# Designing a nanobody against a Brassica PGG domain-containing protein

The target is a PGG domain-containing protein from Brassica, possibly a single domain of it: MEAETDATKGQESKQQIRDEELFKAAESGNFLVFMSLSLQQLAKSISFRNKDGRSLLHVSASFGHSQIVKLLSSVDESKTVINSKDDEG

The starting nanobody, numbered sequentially along its chain: EVQLVESGGGLVQPGGSLRLSCAASGFTSDDYVTAWFRQAPGKEREGVSGIFSDDGSTYYADSVKGRFTISSDNAKNTVYLQMNSLRPEDTAVYYCARLEFYSGSGVPPGLFQYWGKGTLVTVSS

Co-folded model of the target and the binder:
Amino acid sequence: MEAETDATKGQESKQQIRDEELFKAAESGNFLVFMSLSLQQLAKSISFRNKDGRSLLHVSASFGHSQIVKLLSSVDESKTVINSKDDEG
Amino acid sequence: EVQLVESGGGLVQPGGSLRLSCAASGFTSDDYVTAWFRQAPGKEREGVSGIFSDDGSTYYADSVKGRFTISSDNAKNTVYLQMNSLRPEDTAVYYCARLEFYSGSGVPPGLFQYWGKGTLVTVSS
Repeated sequence: MEAETDATKGQESKQQIRDEELFKAAESGNFLVFMSLSLQQLAKSISFRNKDGRSLLHVSASFGHSQIVKLLSSVDESKTVINSKDDEG
Repeated sequence: EVQLVESGGGLVQPGGSLRLSCAASGFTSDDYVTAWFRQAPGKEREGVSGIFSDDGSTYYADSVKGRFTISSDNAKNTVYLQMNSLRPEDTAVYYCARLEFYSGSGVPPGLFQYWGKGTLVTVSS
């Protein structure tokens, strides 16, 4: 508790404010909110969950915002780094 | 060597119009996003508009929706931002940026890999 190396926990608190903005953007289709984030912020956001336990990817897909889905999928390293074979996907 | 070059900035009166151009050269990918960002003095850079190469989908910041139009001319490898009904708060350096989607790898660090040097737009009487 006394270690200054817990600055990452403080970043998670600030991330909660960003969480609300990101879920609103995913619902409304406001693509530019996601494009304003750094890659690190976007990559971290993949693990965010709203009150219903849904991810940004699920919310974007459920509201039919295919380009936000495409962006989030390209950043989701657990899904997009399976292999680098050329399949256009 | 890949390059993005913005042009069309300048001094314009409130209510006026400008068209910015972003000329791309040296790129080989056909799956990308071209976006305009702007940074006013003392403010953080913000997204203005974007256009997807695959289906032509467009996006706008709320502050510019209805006044700005993004478009592309694939034959010229150029993306345009038509700015109408300009206001003093639109004064900023406008940057063109490009994100290329690469298969199998996710997005590289710094989401938009390529950036122009910017073009200044000043809206003032």

Every structure and binding outcome here is a computed prediction, and none is measured.

1. We begin with Ala35Ser + Gly110Glu. The binder's Ala35, in CDR1, grazes the target's Met35, and Gly110, in CDR3, grazes its Leu39. With these mutations, predicted binding is essentially unchanged. Neither new residue keeps a steady contact, so probably little is at stake. We keep the starting design.

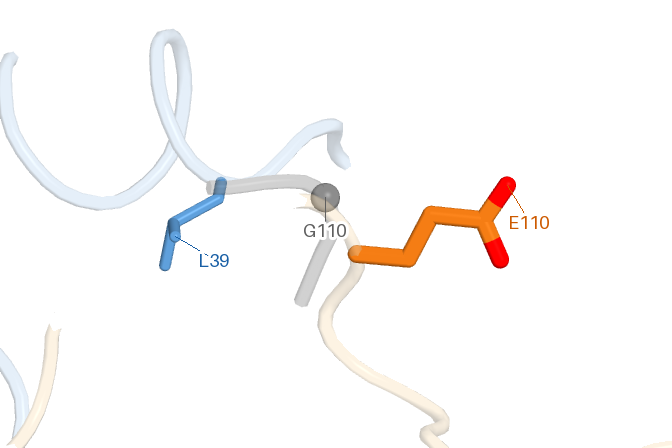
Gly110Glu and the target's Leu39, with the old side chain gray, the new one orange and target residues blue. Each close-up shows one of several predicted models, with close polar atoms joined by dashes; the text follows the consensus of the predictions, so the two can differ.

2. Next comes Phe52Asp + Phe101Gly + Gly104Asn. Phe52, in CDR2, rests against the target's Phe31 and Gln67. In CDR3, Phe101 lies on its Lys70 and Leu71, and Gly104 brushes Val81. The modelled complex is less stable, and the binder finds no reliable placement. Removing both rings plausibly costs too much nonpolar surface.

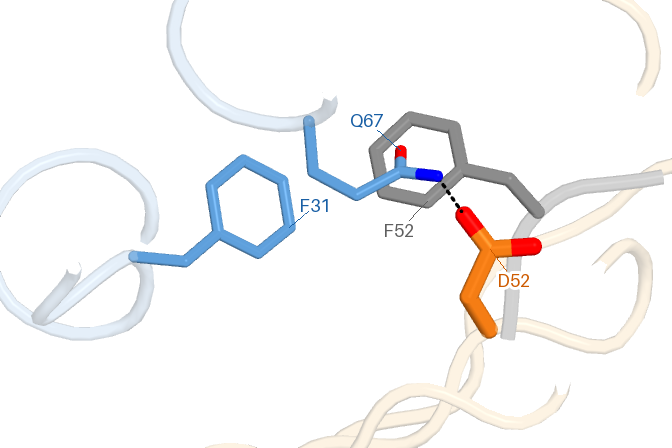
Phe52Asp with the target's Phe31 and Gln67.

3. Now take Leu111Ser + Gln113Lys, both in CDR3. Leu111 touches the target's Leu42, while Gln113 has no lasting partner. Predicted binding comes out far stronger, and this becomes the best design so far. Ser111 makes no steady contact, and Lys113 only grazes the target's Asp6. However, the binder shifts: framework Phe37 gains the target's Leu32 and Ser36, and Tyr59, in CDR2, trades Phe31 for a hydrogen bond to Asn30. The gain may come from this reseating, though we cannot credit either mutation alone.

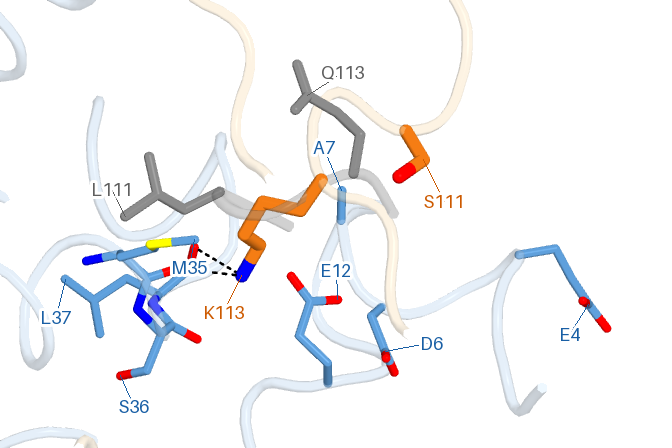
Leu111Ser + Gln113Lys, with the old binder laid onto the new pose, and target residues including Asp6, Met35 and Ser36.

4. In Ser57Gly + Phe101Thr + Phe112Leu, Ser57 of CDR2 starts at the edge of the target's Gln67, Phe101 on Lys70 and Leu71, and Phe112 of CDR3 on Leu39 and Leu42. Predicted binding is weakened. None of the replacements holds a contact, and the binder's Asp54 loses its hydrogen bond to Gln67. Together, the smaller side chains probably leave too little touching the target.

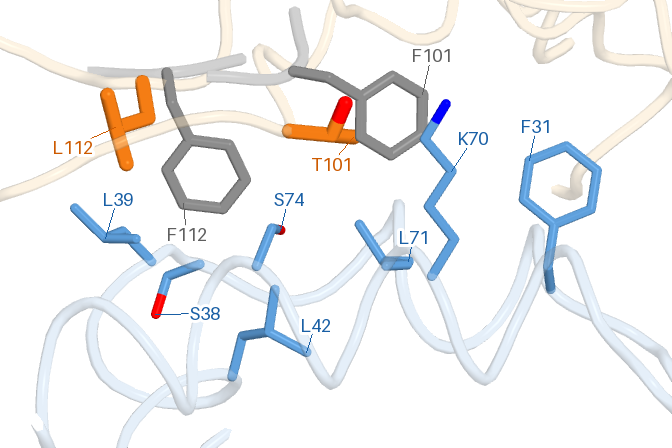
Phe112Leu + Phe101Thr with target residues including Leu39, Leu42, Lys70 and Leu71.

5. Consider Phe52Tyr + Ser111Ala. Phe52 sits against the target's Phe31 and Gln67, and Ser111 is unengaged. The computed complex is less stable. Tyr52 keeps only Gln67, and Ala111 brushes Leu39. The binder's Pro109 gains Ser74, but its Val33 leaves Met35 and its Asp54 loses the Gln67 hydrogen bond. The added hydroxyl may nudge CDR2 out of place.

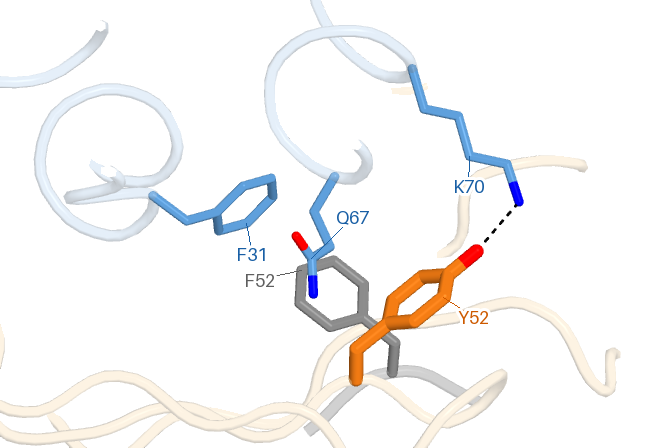
Phe52Tyr with the target's Phe31, Gln67 and Lys70.

6. Phe52Pro + Asp54Thr + Gly110Glu changes the same ring and an uninvolved glycine, along with the CDR2 aspartate that bonds to the target's Gln67 and Lys70. Predicted binding comes out about equal to the best design so far, which stays. Pro52 and Thr54 retain Gln67, but their links to Phe31 and Lys70 go, and Glu110 finds no partner. The contacts do not explain this tolerance.

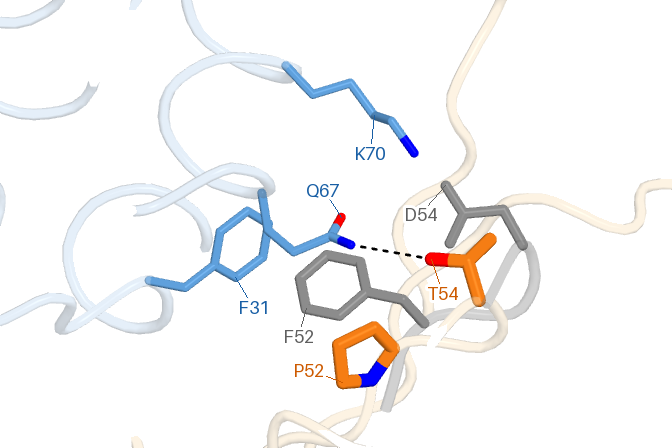
Asp54Thr + Phe52Pro with the target's Phe31, Gln67 and Lys70.

7. We turn to Phe101Lys + Gly110Ser. Phe101 covers the target's Lys70 and Leu71, while Gly110 has no steady contact. Predicted binding is greatly weakened, with no dependable docking. Lysine may suit this partly greasy, positively charged patch poorly, but the serine could also contribute.

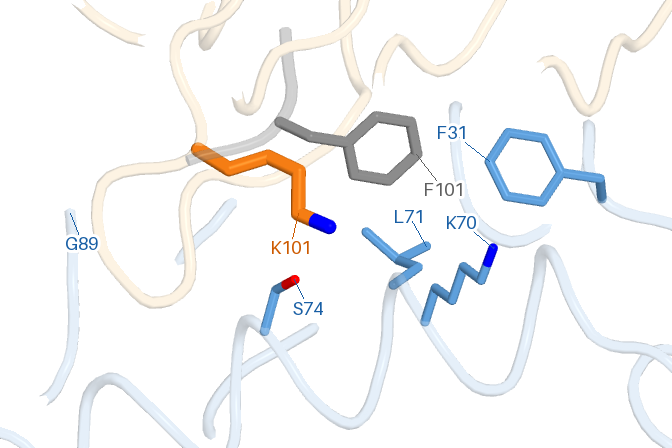
Phe101Lys with target residues including Lys70 and Leu71.

8. With Val33Ile + Phe52Leu, we alter both sides of the target's Phe31. Val33, in CDR1, also touches Met35, and Phe52 also touches Gln67. The modelled complex is far less stable, and its arrangement is uncertain. Both replacements are hydrophobic, which suggests that shape matters here too.

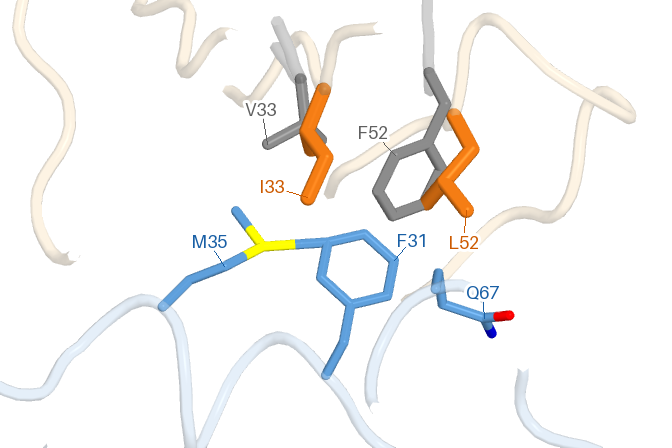
Val33Ile + Phe52Leu with the target's Phe31, Met35 and Gln67.

9. Phe101Tyr + Gly110Ser adds a hydroxyl to the ring on the target's Lys70 and Leu71, and again replaces the idle glycine. Predicted binding comes out far weaker, without a settled pose. The hydroxyl may fit badly, but since variant 7 also has Ser110, we cannot separate the causes.

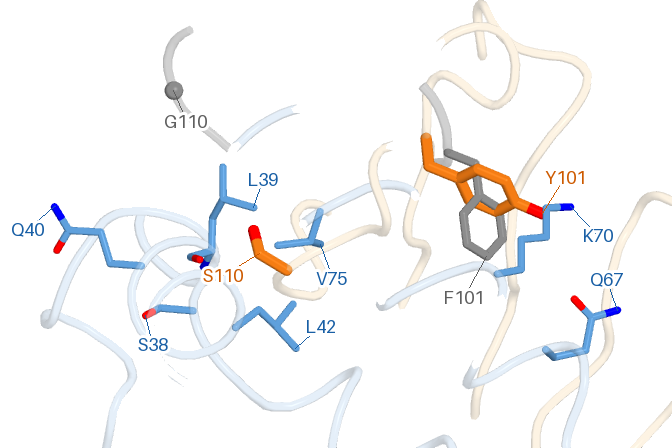
Phe101Tyr + Gly110Ser, laid onto the earlier design's pose, with target residues including Leu39, Lys70 and Val75.

10. Next is Gly50Ile + Phe52Thr + Phe112Trp. Gly50, in CDR2, grazes the target's Leu32, Phe52 meets Phe31 and Gln67, and Phe112 meets Leu39 and Leu42. Predicted binding is greatly weakened. Ile50 reaches Phe31 and Leu32, but Thr52 keeps only Gln67, and Trp112 merely skims Leu39. The added bulk may push the binder into a poorer fit.

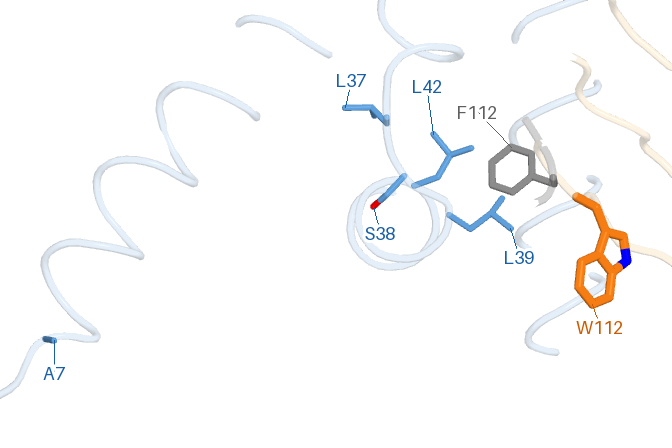
Phe112Trp with target residues including Leu39 and Leu42.

11. Phe52Leu + Phe101Tyr + Ser111Thr changes the ring on the target's Phe31 and Gln67, the ring on Lys70 and Leu71, and an unengaged serine. The computed complex is far less stable, with no trustworthy placement. Leu52 and Tyr101 each recur from a poorly scoring variant, making both suspects, though neither is tested alone.

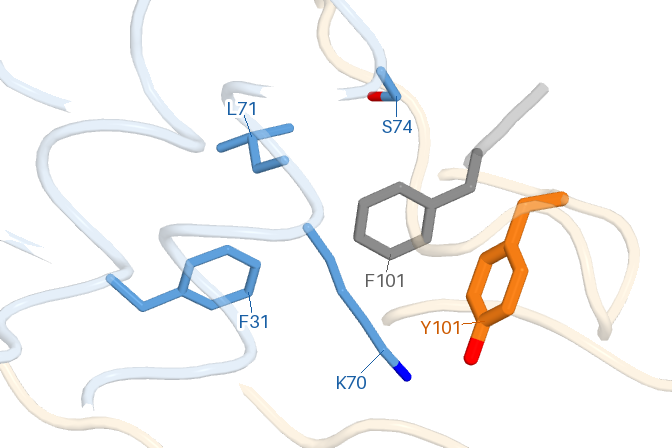
Phe101Tyr with the target's Phe31, Lys70, Leu71 and Ser74.

12. In Phe101Arg + Ser111Ala + Phe112Leu, the outgoing rings touch the target's Lys70 and Leu71, and Leu39 and Leu42, respectively; the serine has no partner. Predicted binding comes out about equal, so we keep the best design so far. Arg101 lies along Lys70 and hydrogen-bonds to Gln67, perhaps offsetting the repulsion between like charges. Ala111 grazes Leu39, and Leu112 disengages. Evidently position 101 need not be aromatic.

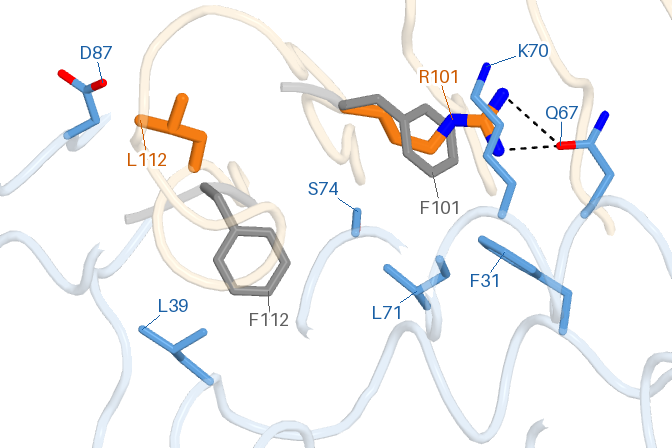
Phe101Arg + Phe112Leu with target residues including Leu39, Gln67 and Lys70.

13. Gly110Pro + Ser111Asp changes neighboring CDR3 residues, neither in steady contact with the target. Predicted binding is improved, and we carry both forward. The pose shifts, yet neither replacement gains a partner, so contacts offer no explanation. Proline may stiffen the loop in a useful shape.

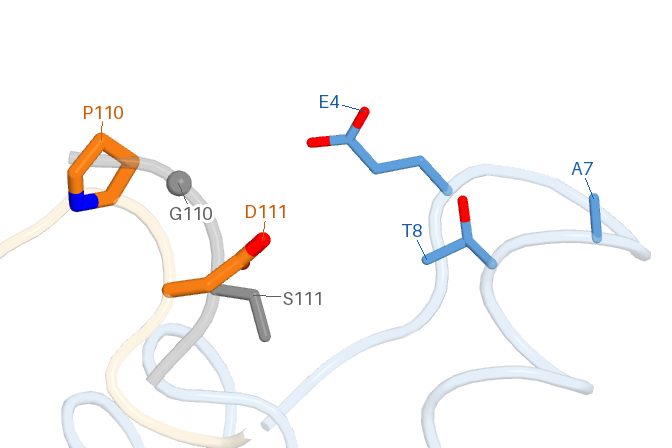
Gly110Pro + Ser111Asp with the target's Glu4, Ala7 and Thr8.

14. Now we try Asp54Gln + Ser105Thr. Asp54 hydrogen-bonds to the target's Gln67 and forms a salt bridge with Lys70, while Ser105, in CDR3, brushes Val81. The modelled complex is about equally stable, and we leave these mutations behind. Gln54 only grazes Lys70, and Thr105 loses touch. As in variant 6, this salt bridge seems dispensable, perhaps because water competes for it.

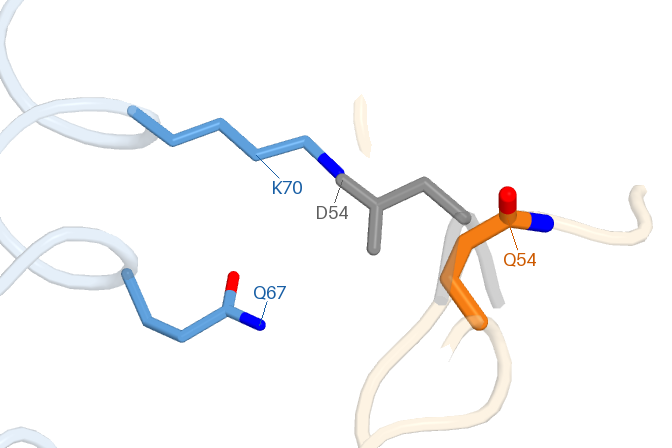
Asp54Gln with the target's Gln67 and Lys70.

15. Consider Phe101Ile + Asp111Leu + Phe112Leu. Phe101 now touches the target's Phe31, Lys70 and Leu71, Asp111 has no partner, and Phe112 rests on Leu39 and Leu42. Predicted binding comes out stronger, making this the best design so far. Ile101 fits against Lys70, Leu71 and Ser74, and the restored Leu111 covers Leu39 and Val75, while Leu112 only brushes Leu39. As the binder shifts, its Asp55 gains a hydrogen bond to Gln67, and its Tyr59 loses the one to Asn30. Branched hydrophobic side chains probably suit these helical surfaces, though the credit is shared.

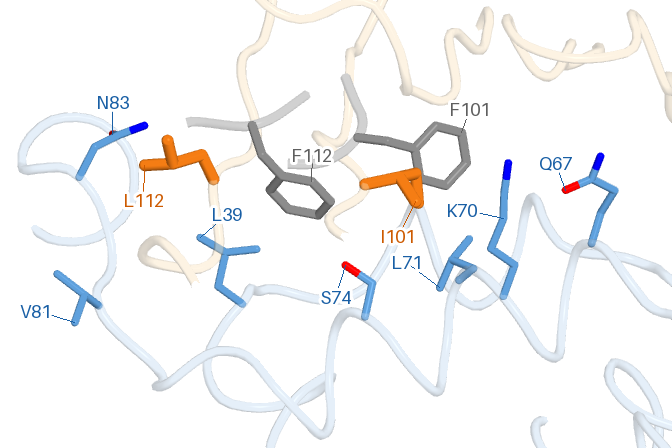
Phe101Ile + Phe112Leu with target residues including Leu39, Lys70, Leu71 and Ser74.

16. Next comes Phe52Lys + Tyr59Leu + Lys113Phe. Phe52 contacts the target's Phe31 and Gln67, and Tyr59 spans Gly29 through Leu32. Lys113 now lies on Leu39 and hydrogen-bonds to the backbone of Met35 and Leu37. Predicted binding is greatly weakened. Lys52 loses Phe31, Leu59 loses Gly29, and Phe113 touches Met35 and Leu42 but cannot replace the lysine's bonds. The binder's Asp55 also leaves Gln67, and Ile101 leaves Leu71. These losses probably add up.

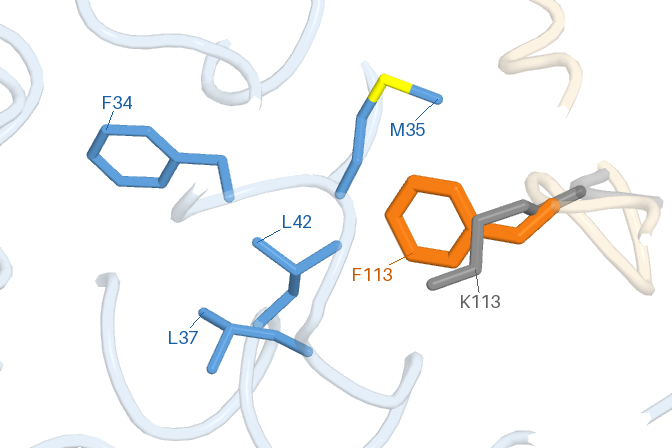
Lys113Phe, with the old binder laid onto the new pose, and the target's Phe34, Met35, Leu37 and Leu42.

17. Phe52Gln + Tyr59Leu + Pro109Asp changes the same rings around the target's Phe31, plus a CDR3 proline whose backbone hydrogen-bonds to Ser78. The computed complex is far less stable. Gln52 bonds to Gln67, but the binder's Asp54 and Asp55 no longer do. Leu59 again misses Gly29, and Asp109 only grazes Leu39. One new polar link seems insufficient to repay these losses.

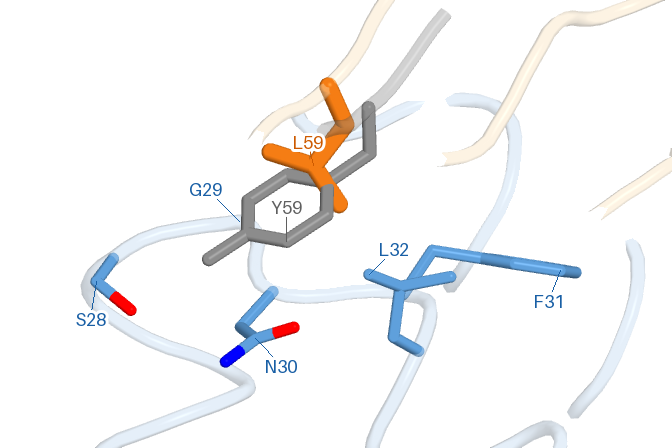
Tyr59Leu with the target's Ser28, Gly29, Asn30, Phe31 and Leu32.

The best design overall is variant 15, predicted to bind far better than the start, with a confidently modelled interface. It carries Phe101Ile + Gly110Pro + Phe112Leu + Gln113Lys.

Its sequence is: EVQLVESGGGLVQPGGSLRLSCAASGFTSDDYVTAWFRQAPGKEREGVSGIFSDDGSTYYADSVKGRFTISSDNAKNTVYLQMNSLRPEDTAVYYCARLEIYSGSGVPPPLLKYWGKGTLVTVSS

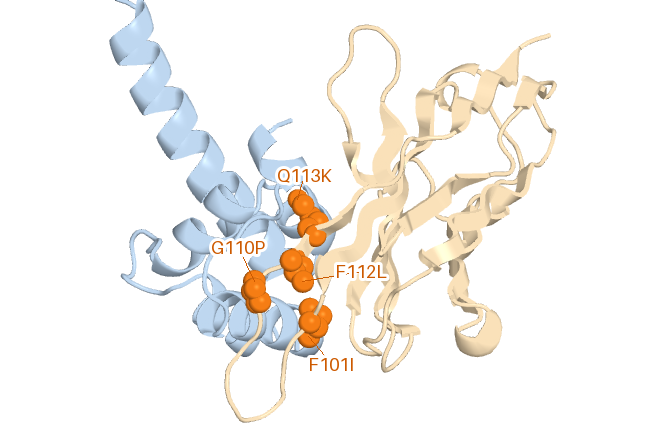
The final complex, with the target pale blue, the binder pale orange and side chains that differ from the start as orange spheres.

So what does this target want? The predictions favor nonpolar cover for its Phe31 and Met35, supplied by the binder's Val33, Phe37, Phe52, Tyr59 and Leu99. They favor branched hydrophobic residues at binder position 101, against Lys70, Leu71 and Ser74, and at 111, against Leu39 and Val75, although what suits 111 appears to depend on the pose. Proline fits at 110, where it ends up against the target's Val81, and lysine at 113 can bond to the target's backbone.

Among the other polar links, the binder's Asp31 and Asp54 pair with Lys70, Asp54 and Asp55 bond to Gln67, and the CDR3 backbone bonds to Ser74 and Ser78. Position 54 tolerates neutral polar residues, and 112 needs no ring.

The predictions argue against replacing Phe52, where only the proline variant holds level, and against combinations carrying Leu59, Ser110, or glycine, threonine, lysine or tyrosine at 101. Because every variant changes several residues, these preferences remain inferences about combinations.